A binder for this site on the bacterial enzyme 2-amino-4-hydroxy-6-hydroxymethyldihydropteridine pyrophosphokinase faces a mixed chemical problem. The surface is mostly loops, where aromatic rings and prolines that invite burial lie among polar and charged groups that need partners once water is displaced. Every structure and binding verdict here comes from computation rather than experiment.

Target sequence: MSTVYIGIGSNLGSREENCERAIRLLIAHGITITKRSSMIETKPWGFTEQSDFINMAIEIETTLAPEELLRLLKKIETEAGRLPSSHWGPRAIDLDILLYDDLVINTPELEIPHPGIEQREFVLRPLSELAPNTMHPVLHKSIRELLDALEGIR

Starting minibinder, 74 residues: SRPEIVLARFEARLAERRAEFPDEPPPPSWSDFLDLIREALPGVLPSQLPPEERAALVAGYDEALREDARRRAQ

The predicted pose of the binder on its target:
Amino acid sequence: MSTVYIGIGSNLGSREENCERAIRLLIAHGITITKRSSMIETKPWGFTEQSDFINMAIEIETTLAPEELLRLLKKIETEAGRLPSSHWGPRAIDLDILLYDDLVINTPELEIPHPGIEQREFVLRPLSELAPNTMHPVLHKSIRELLDALEGIR
Amino acid sequence: SRPEIVLARFEARLAERRAEFPDEPPPPSWSDFLDLIREALPGVLPSQLPPEERAALVAGYDEALREDARRRAQ
């Protein structure tokens, strides 16, 4: 049994409903969800009046190996209505493995911890609601410390 | 430089995407950009790039998406 943190993002359609649907699909595939963050609206370029994105994080418990979990997440993204198109077609849901226990995996198919966590507030903020004291296994900083450093709080 | 190679490809791909999805699709995700890094720099993993290069890529991703939004608004 492994503790895993998954990032859920939506930037198309009814974004909050899409995040809820992703959670329902995870449960339908047998995933145990133990914690969920609030949903956070973010602007990717710092504008204040409207957000293009909703982001949240969940804590799960699973017996799936990291590669098996990745395949399930990709399947759920497809079930949530990714449009057939070029490489970057619009889609309702992004699912990312943020942390998988304290594992470090660096393969072309899968990187754990998720690359660039320390530089993305829309990942760190919801993750810090769930696991502020969890250590990043490469950077050797807690999630709270990473968020503070990004926000310039010293 | 490696960030310049990646960002040039990203900007070209955004232009193709504007042609394919002219009606205000949401921008590509950070994970989509990570996939581009892997494609543009064979054998290089995003998590293993030097901090200076990672910072340049984050800033360039944000700037490229800002420019893409500007072009779609015209």
């Amino acid at each position: 049994m492994s503790t895993v943190y998954i990032g859920i993002g939506s930037n198309l359609g009814s974004r909050e409903e899409n995040c809820e649907r992703a959670i329902r699909l995870l449960i339908a595939h047998g995933i145990t969800i133990t914690k969920r963050s609030s949903m956070i609206e973010t602007k990717p370029w710092g504008f204040t009046e409207q957000s293009d994105f909703i982001n949240m994080a969940i804590e799960i418990e699973t017996t799936l190996a990291p590669e098996e979990l990745l395949r399930l997440l990709k399947k759920i993204e497809t079930e949530a209505g990714r449009l057939p198109s070029s490489h970057w077609g619009p889609r309702a849901i992004d699912l990312d493995i943020l942390l998988y226990d304290d594992l470090v995996i660096n393969t072309p198919e899968l990187e754990i911890p998720h690359p660039g966590i320390e530089q993305r507030e829309f990942v760190l903020r919801p993750l810090s609601e769930l696991a502020p004291n969890t250590m990043h296994p490469v950077l050797h900083k807690s999630i709270r410390e990473l968020l503070d450093a990004l926000e310039g709080i010293r | 430089s490696r960030p310049e190679i990646v960002l040039a490809r990203f900007e070209a791909r955004l232009a193709e995407r504007r042609a394919e999805f002219p009606d205000e699709p949401p921008p590509p995700s950070w994970s989509d950009f990570l996939d581009l890094i892997r494609e543009a720099l064979p054998g290089v993993l995003p998590s293993q790039l030097p901090p200076e290069e990672r910072a340049a890529l984050v800033a360039g991703y944000d700037e490229a998406l800002r420019e893409d939004a500007r072009r779609r608004a015209q």

Substitutions are always in the binder, and each variant is built on the running best.

Hypothetically, would P27→Q make the starting design worse at binding or better?

Result: Better, by prediction. In the loop after the binder's first helix, proline rests against target W45 and F53. Glutamine instead hydrogen-bonds to target N11 and pairs backbone to backbone with W88. It plausibly helps by supplying donors that proline lacks. Q27 is carried forward.

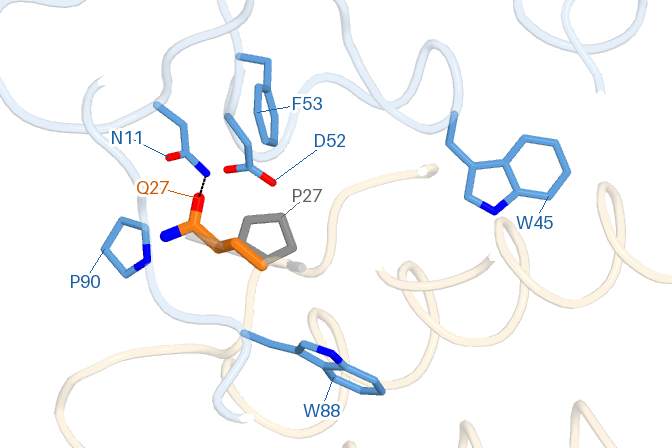
P27→Q, with the old side chain gray, the new one orange, and target residues including N11, W45, F53 and W88 blue. Here and below, any dashes link polar atoms that lie close in one sampled model; the description keeps to bonds found in a majority of the models.

Imagine a variant differing from the running best only by E24→V + P46→V. How would its affinity compare?

Result: Lower predicted affinity. These loop positions keep their respective contacts with target P90 and P115, and V46 adds a backbone hydrogen bond to target E111. However, binder Y61 and D62 both lose target R120, which may outweigh that gain.

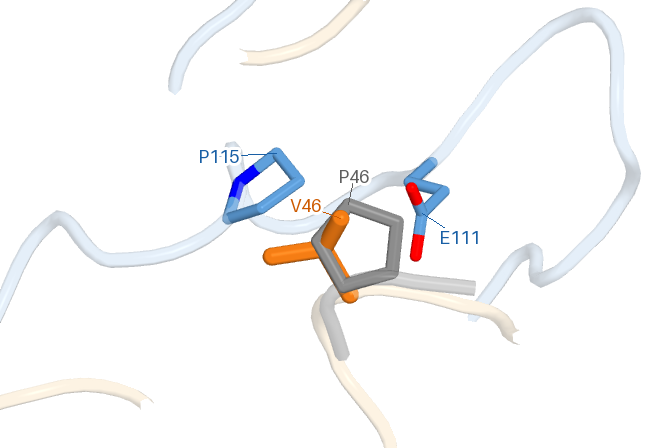
P46→V beside target E111 and P115.

Suppose P26→K + P46→V + Y61→F were introduced. What would happen to binding?

Result: It is predicted to weaken. Loop residue K26 gains hydrogen bonds to target N11, and V46 bonds to target E111. In helix 3, F61 only grazes target R120, while binder D32 approaches the similarly charged target D94. No single substitution can be blamed.

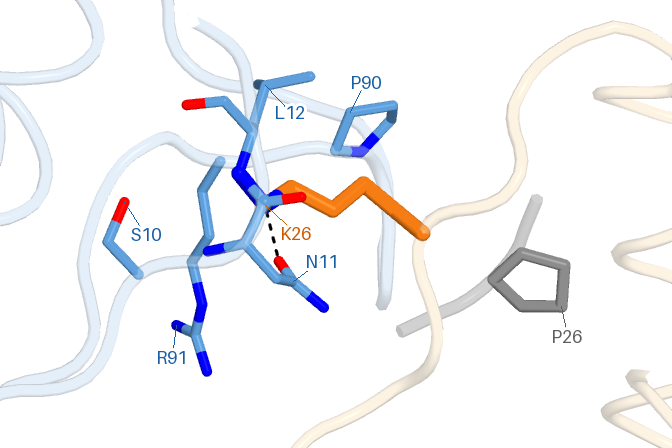
P26→K near target N11, L12 and P90, with the old binder overlaid on the new pose.

Does E24→V + P26→K + Y61→F tend to improve or spoil binding?

Result: It improves modelled binding. The pose shifts: V24 touches target L12 as well as P90, K26 lies against target W88, and F61 retains target R120. Binder F21 also gains target L83 and S85. The added packing may offset K26's proximity to positive target R91. All three are kept, although each has appeared in a losing combination.

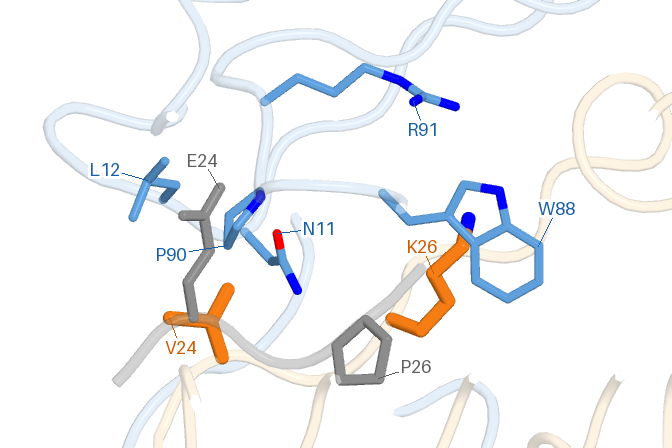
E24→V + P26→K near target L12, W88, P90 and R91, with the old binder overlaid on the new pose.

Rank F10→M + P25→H + P46→V against the running best: which binds more strongly?

Result: The running best, by a wide predicted margin. M10 in helix 1 still touches target W88, and V46 bonds to target E111. The pose moves, and loop position 25 exchanges target F53 and a backbone hydrogen bond to N11 for contact with Q50. This variant alone cannot separate the effects.

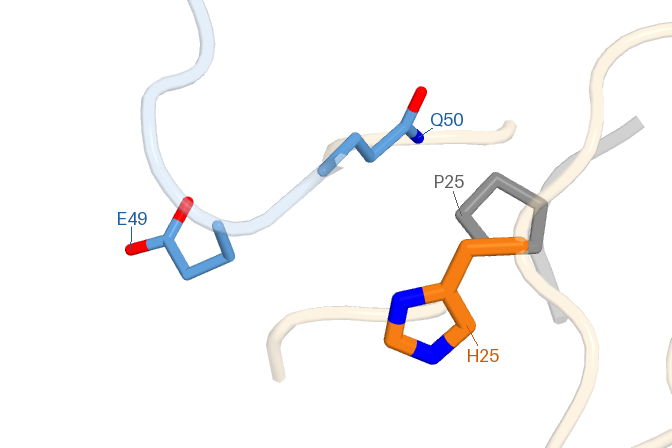
P25→H near target E49 and Q50, with the old binder overlaid on the new pose.

Is P28→R + R54→K a gain or a loss for binding?

Result: A large computed loss. Loop residue R28 trades target W45 for F53 and a hydrogen bond to N55. In helix 3, K54 loses arginine's salt bridge to target E111. Placing a charge among aromatic rings may be costly, but neither substitution is isolated.

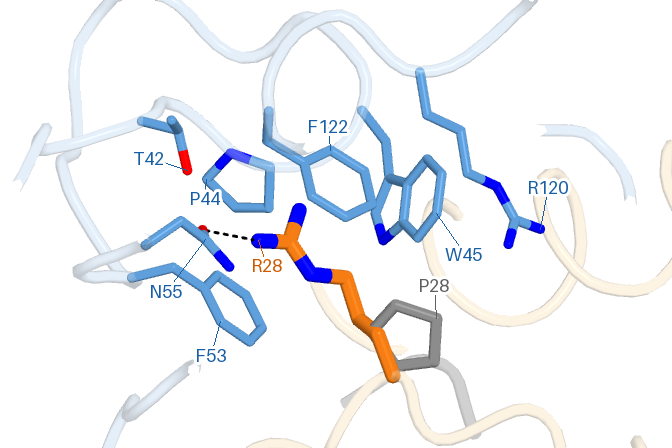
P28→R among target W45, F53, N55 and F122.

Would P25→H alone make binding worse or better?

Result: Far worse, by prediction. The binder shifts, and histidine finds no lasting partner to replace target N11 and F53. This substitution is enough for a large loss, perhaps because proline's rigid ring shapes the surrounding loop.

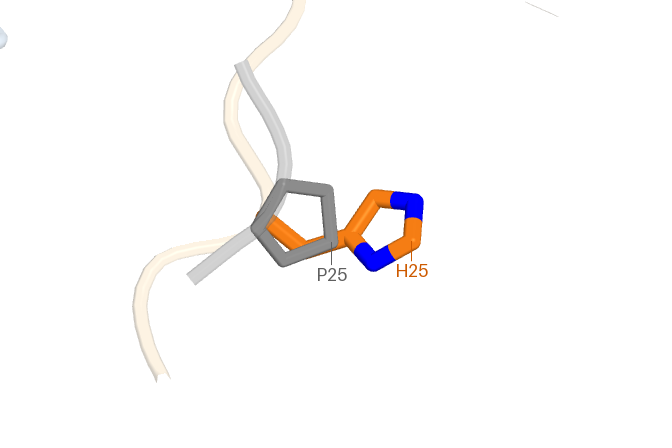
P25→H, with the old binder overlaid on the new pose and no target residue near enough to draw.

Imagine changing only F10→M + P46→V + R54→M. How would affinity compare?

Result: Higher predicted affinity. V46 bonds through its backbone to target E111 and nestles against P115, while in the shifted pose binder K26 hydrogen-bonds to target N11. M10 and M54 give up target W88 and E111 respectively, so those contacts appear dispensable here. The three are carried forward and share the credit.

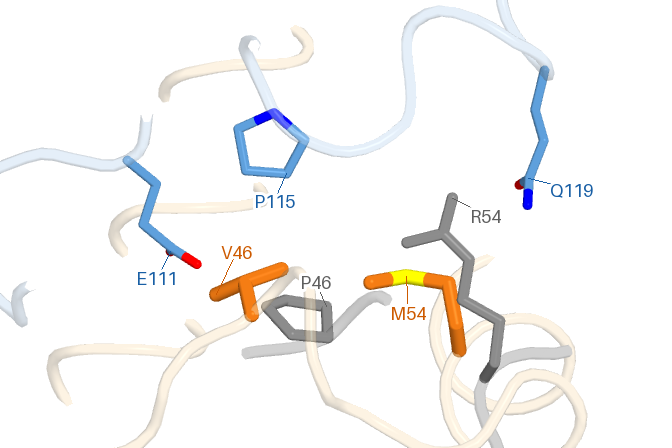
P46→V + R54→M near target E111, P115 and Q119, with the old binder overlaid on the new pose.

Suppose K26→A were introduced. How would binding respond?

Result: It is expected to weaken sharply. Lysine hydrogen-bonds to target N11 and lies along L12, P90 and R91, whereas alanine merely brushes target Q50 and W88. A methyl group apparently cannot replace a long chain with a polar tip.

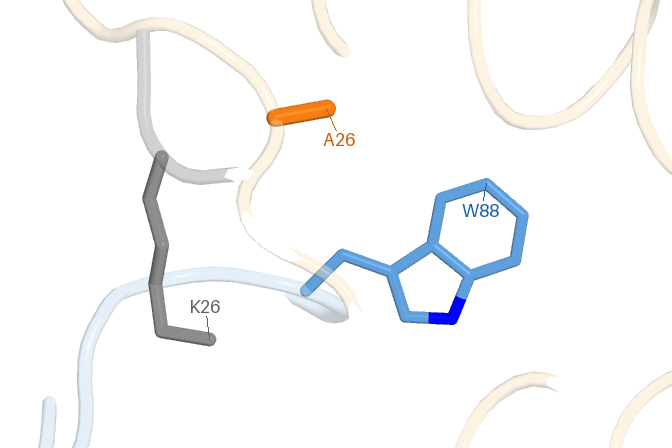
K26→A near target W88, with the old binder overlaid on the new pose.

Does R38→I + L45→Y + R66→F improve or spoil binding?

Result: It badly spoils predicted binding. Beforehand, R38 in helix 2 forms a salt bridge with target E111, loop residue L45 covers target N106 to P108, and R66 in helix 3 touches target F47. The variant cannot be placed reliably on the target, so its contacts offer no explanation.

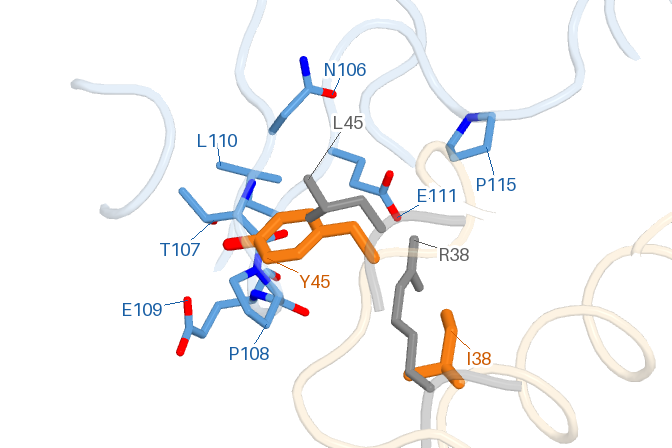
R38→I + L45→Y near target N106, P108 and E111, with the variant overlaid on the earlier pose.

Which binds more strongly, W30→E or the running best?

Result: The running best, as modelled. In helix 2, tryptophan sits against target W45, R120 and F122 and hydrogen-bonds to the backbone of P115. Glutamate loses that bond but gains one to target H114 and a salt bridge with R120. Charge pairing seems a poor exchange for the broad indole ring.

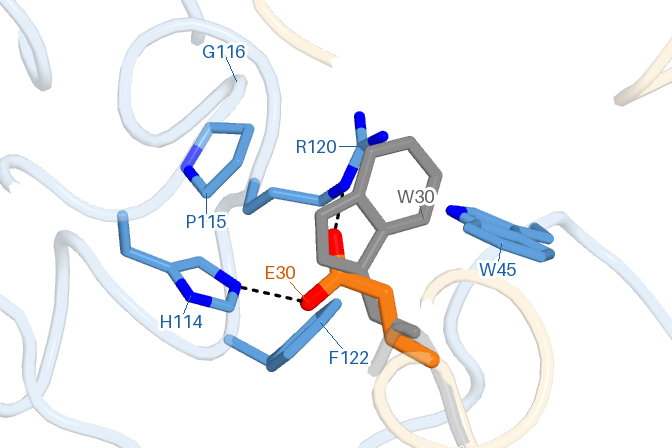
W30→E among target W45, H114, P115, R120 and F122.

Would F21→N + F61→L be a gain or a loss?

Result: A predicted loss. Loop residue F21 spans target L83, S85, G89 and P90, and asparagine holds none of them. L61 keeps target W45 and adds W88. Losing the ring at 21 is the likelier cause, though it is not tested alone.

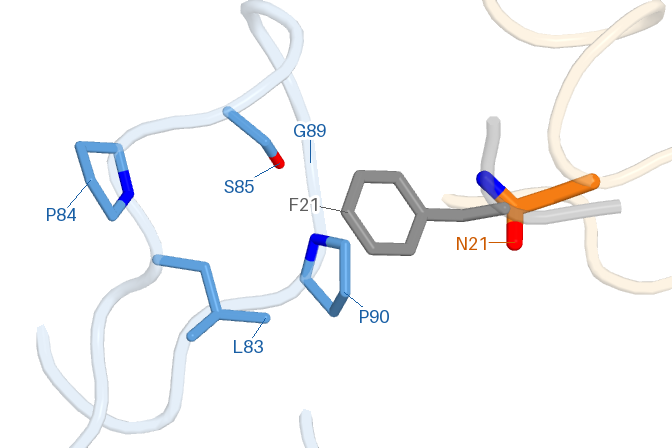
F21→N beside target L83, S85, G89 and P90.

Hypothetically, would Q27→F + P28→L + L36→Y bind worse or better?

Result: Far worse, by computation. F27 touches target P44, D52 and F53 but forfeits hydrogen bonds to N11 and D52. L28 loses a backbone bond to target W45, while Y36 in helix 2 stays against target W88. Extra hydrophobic bulk may not repay the loop's lost polar contacts.

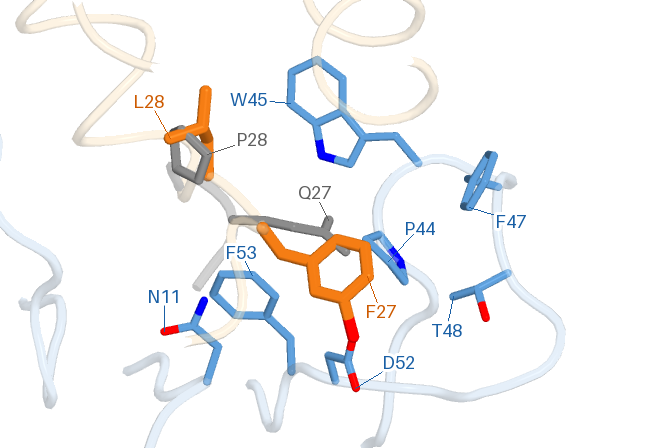
Q27→F + P28→L near target N11, W45, D52 and F53.

Imagine the running best with E20→V + S29→R + R38→K. How would its affinity compare?

Result: Much lower predicted affinity. V20 in helix 1 lets go of target S85 and S86. Loop residue R29 reaches target D94 but also brings positive charge beside R91, while K38 preserves the salt bridge to target E111. Lost contacts and repulsion could both contribute.

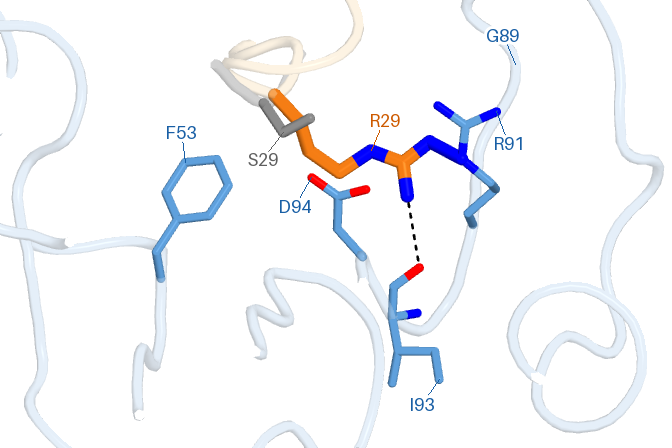
S29→R near target F53, R91 and D94.

Suppose F21→Y + L45→I were introduced. What would happen to binding?

Result: It is predicted to improve. Y21 keeps a ring against target L83 and P90 and adds a hydrogen bond to the backbone of P84, presumably through its hydroxyl. I45 retains target N106 to P108 and also reaches E111. Either could help, and both are kept.

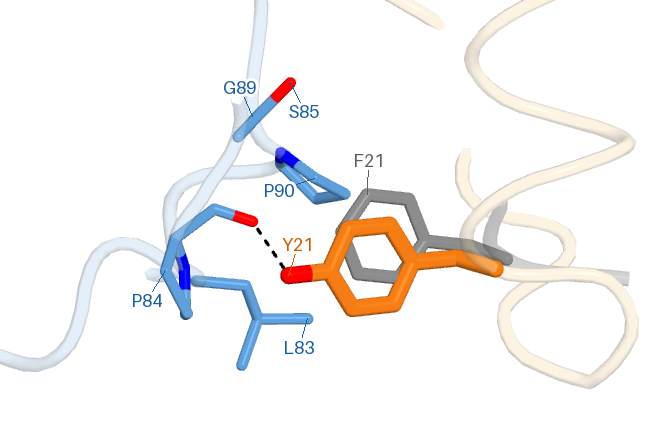
F21→Y beside target L83, P84 and P90.

Does W30→Q tend to improve or spoil binding?

Result: It spoils modelled binding. Glutamine hydrogen-bonds to target R120 and still touches F122, but loses W45 and the bond to the P115 backbone. As with glutamate, a smaller polar side chain seems unable to stand in for tryptophan.

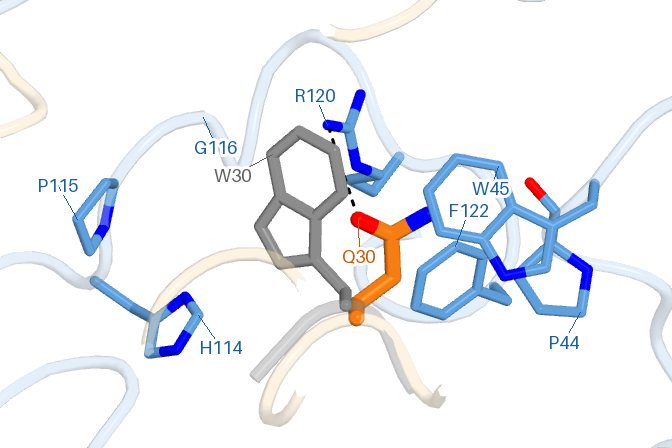
W30→Q among target W45, P115, R120 and F122.

The overall best design carries F10→M + F21→Y + E24→V + P26→K + P27→Q + L45→I + P46→V + R54→M + Y61→F. Its interface is confidently modelled, and it is predicted to bind far better than the start.

Final sequence: SRPEIVLARMEARLAERRAEYPDVPKQPSWSDFLDLIREALPGVIVSQLPPEEMAALVAGFDEALREDARRRAQ

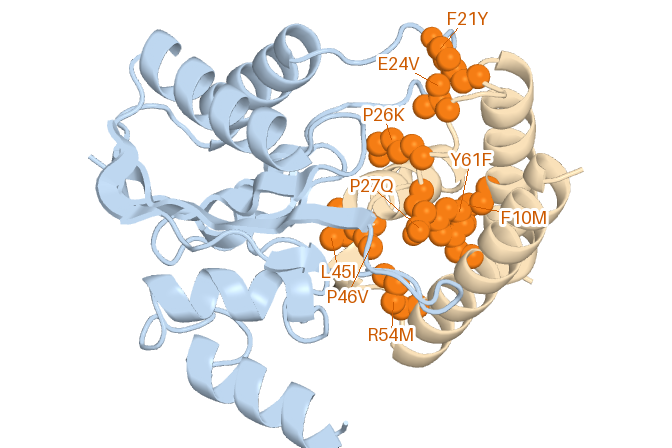
The final complex, with the target pale blue, the binder pale orange and side chains that differ from the start as orange spheres.

The predictions favor a binder whose first loop and the start of helix 2 combine shape with hydrogen bonding. Single substitutions give the clearest evidence: proline at 25, a long lysine at 26 reaching target N11, glutamine at 27 bonding to target N11 and D52, and tryptophan at 30 against target W45, R120 and F122.

Combined substitutions suggest, less firmly, an aromatic ring at 21 against target L83 and P90, and branched aliphatic residues at 45 and 46 along target N106 to P115. The final model also surrounds target W88 with binder R13, L14, R17 and L36, and pairs binder D32 and D35 with target R91 and binder R38 with target E111.

The predictions disfavor histidine at 25, shortening 26 to alanine, and smaller polar residues at 30. Arginine at 28 or 29 and hydrophobic replacements at 27 and 28 appear only in losing combinations. A new hydrogen bond or salt bridge does not by itself signal a predicted gain, because its value depends on what the rest of the interface gives up.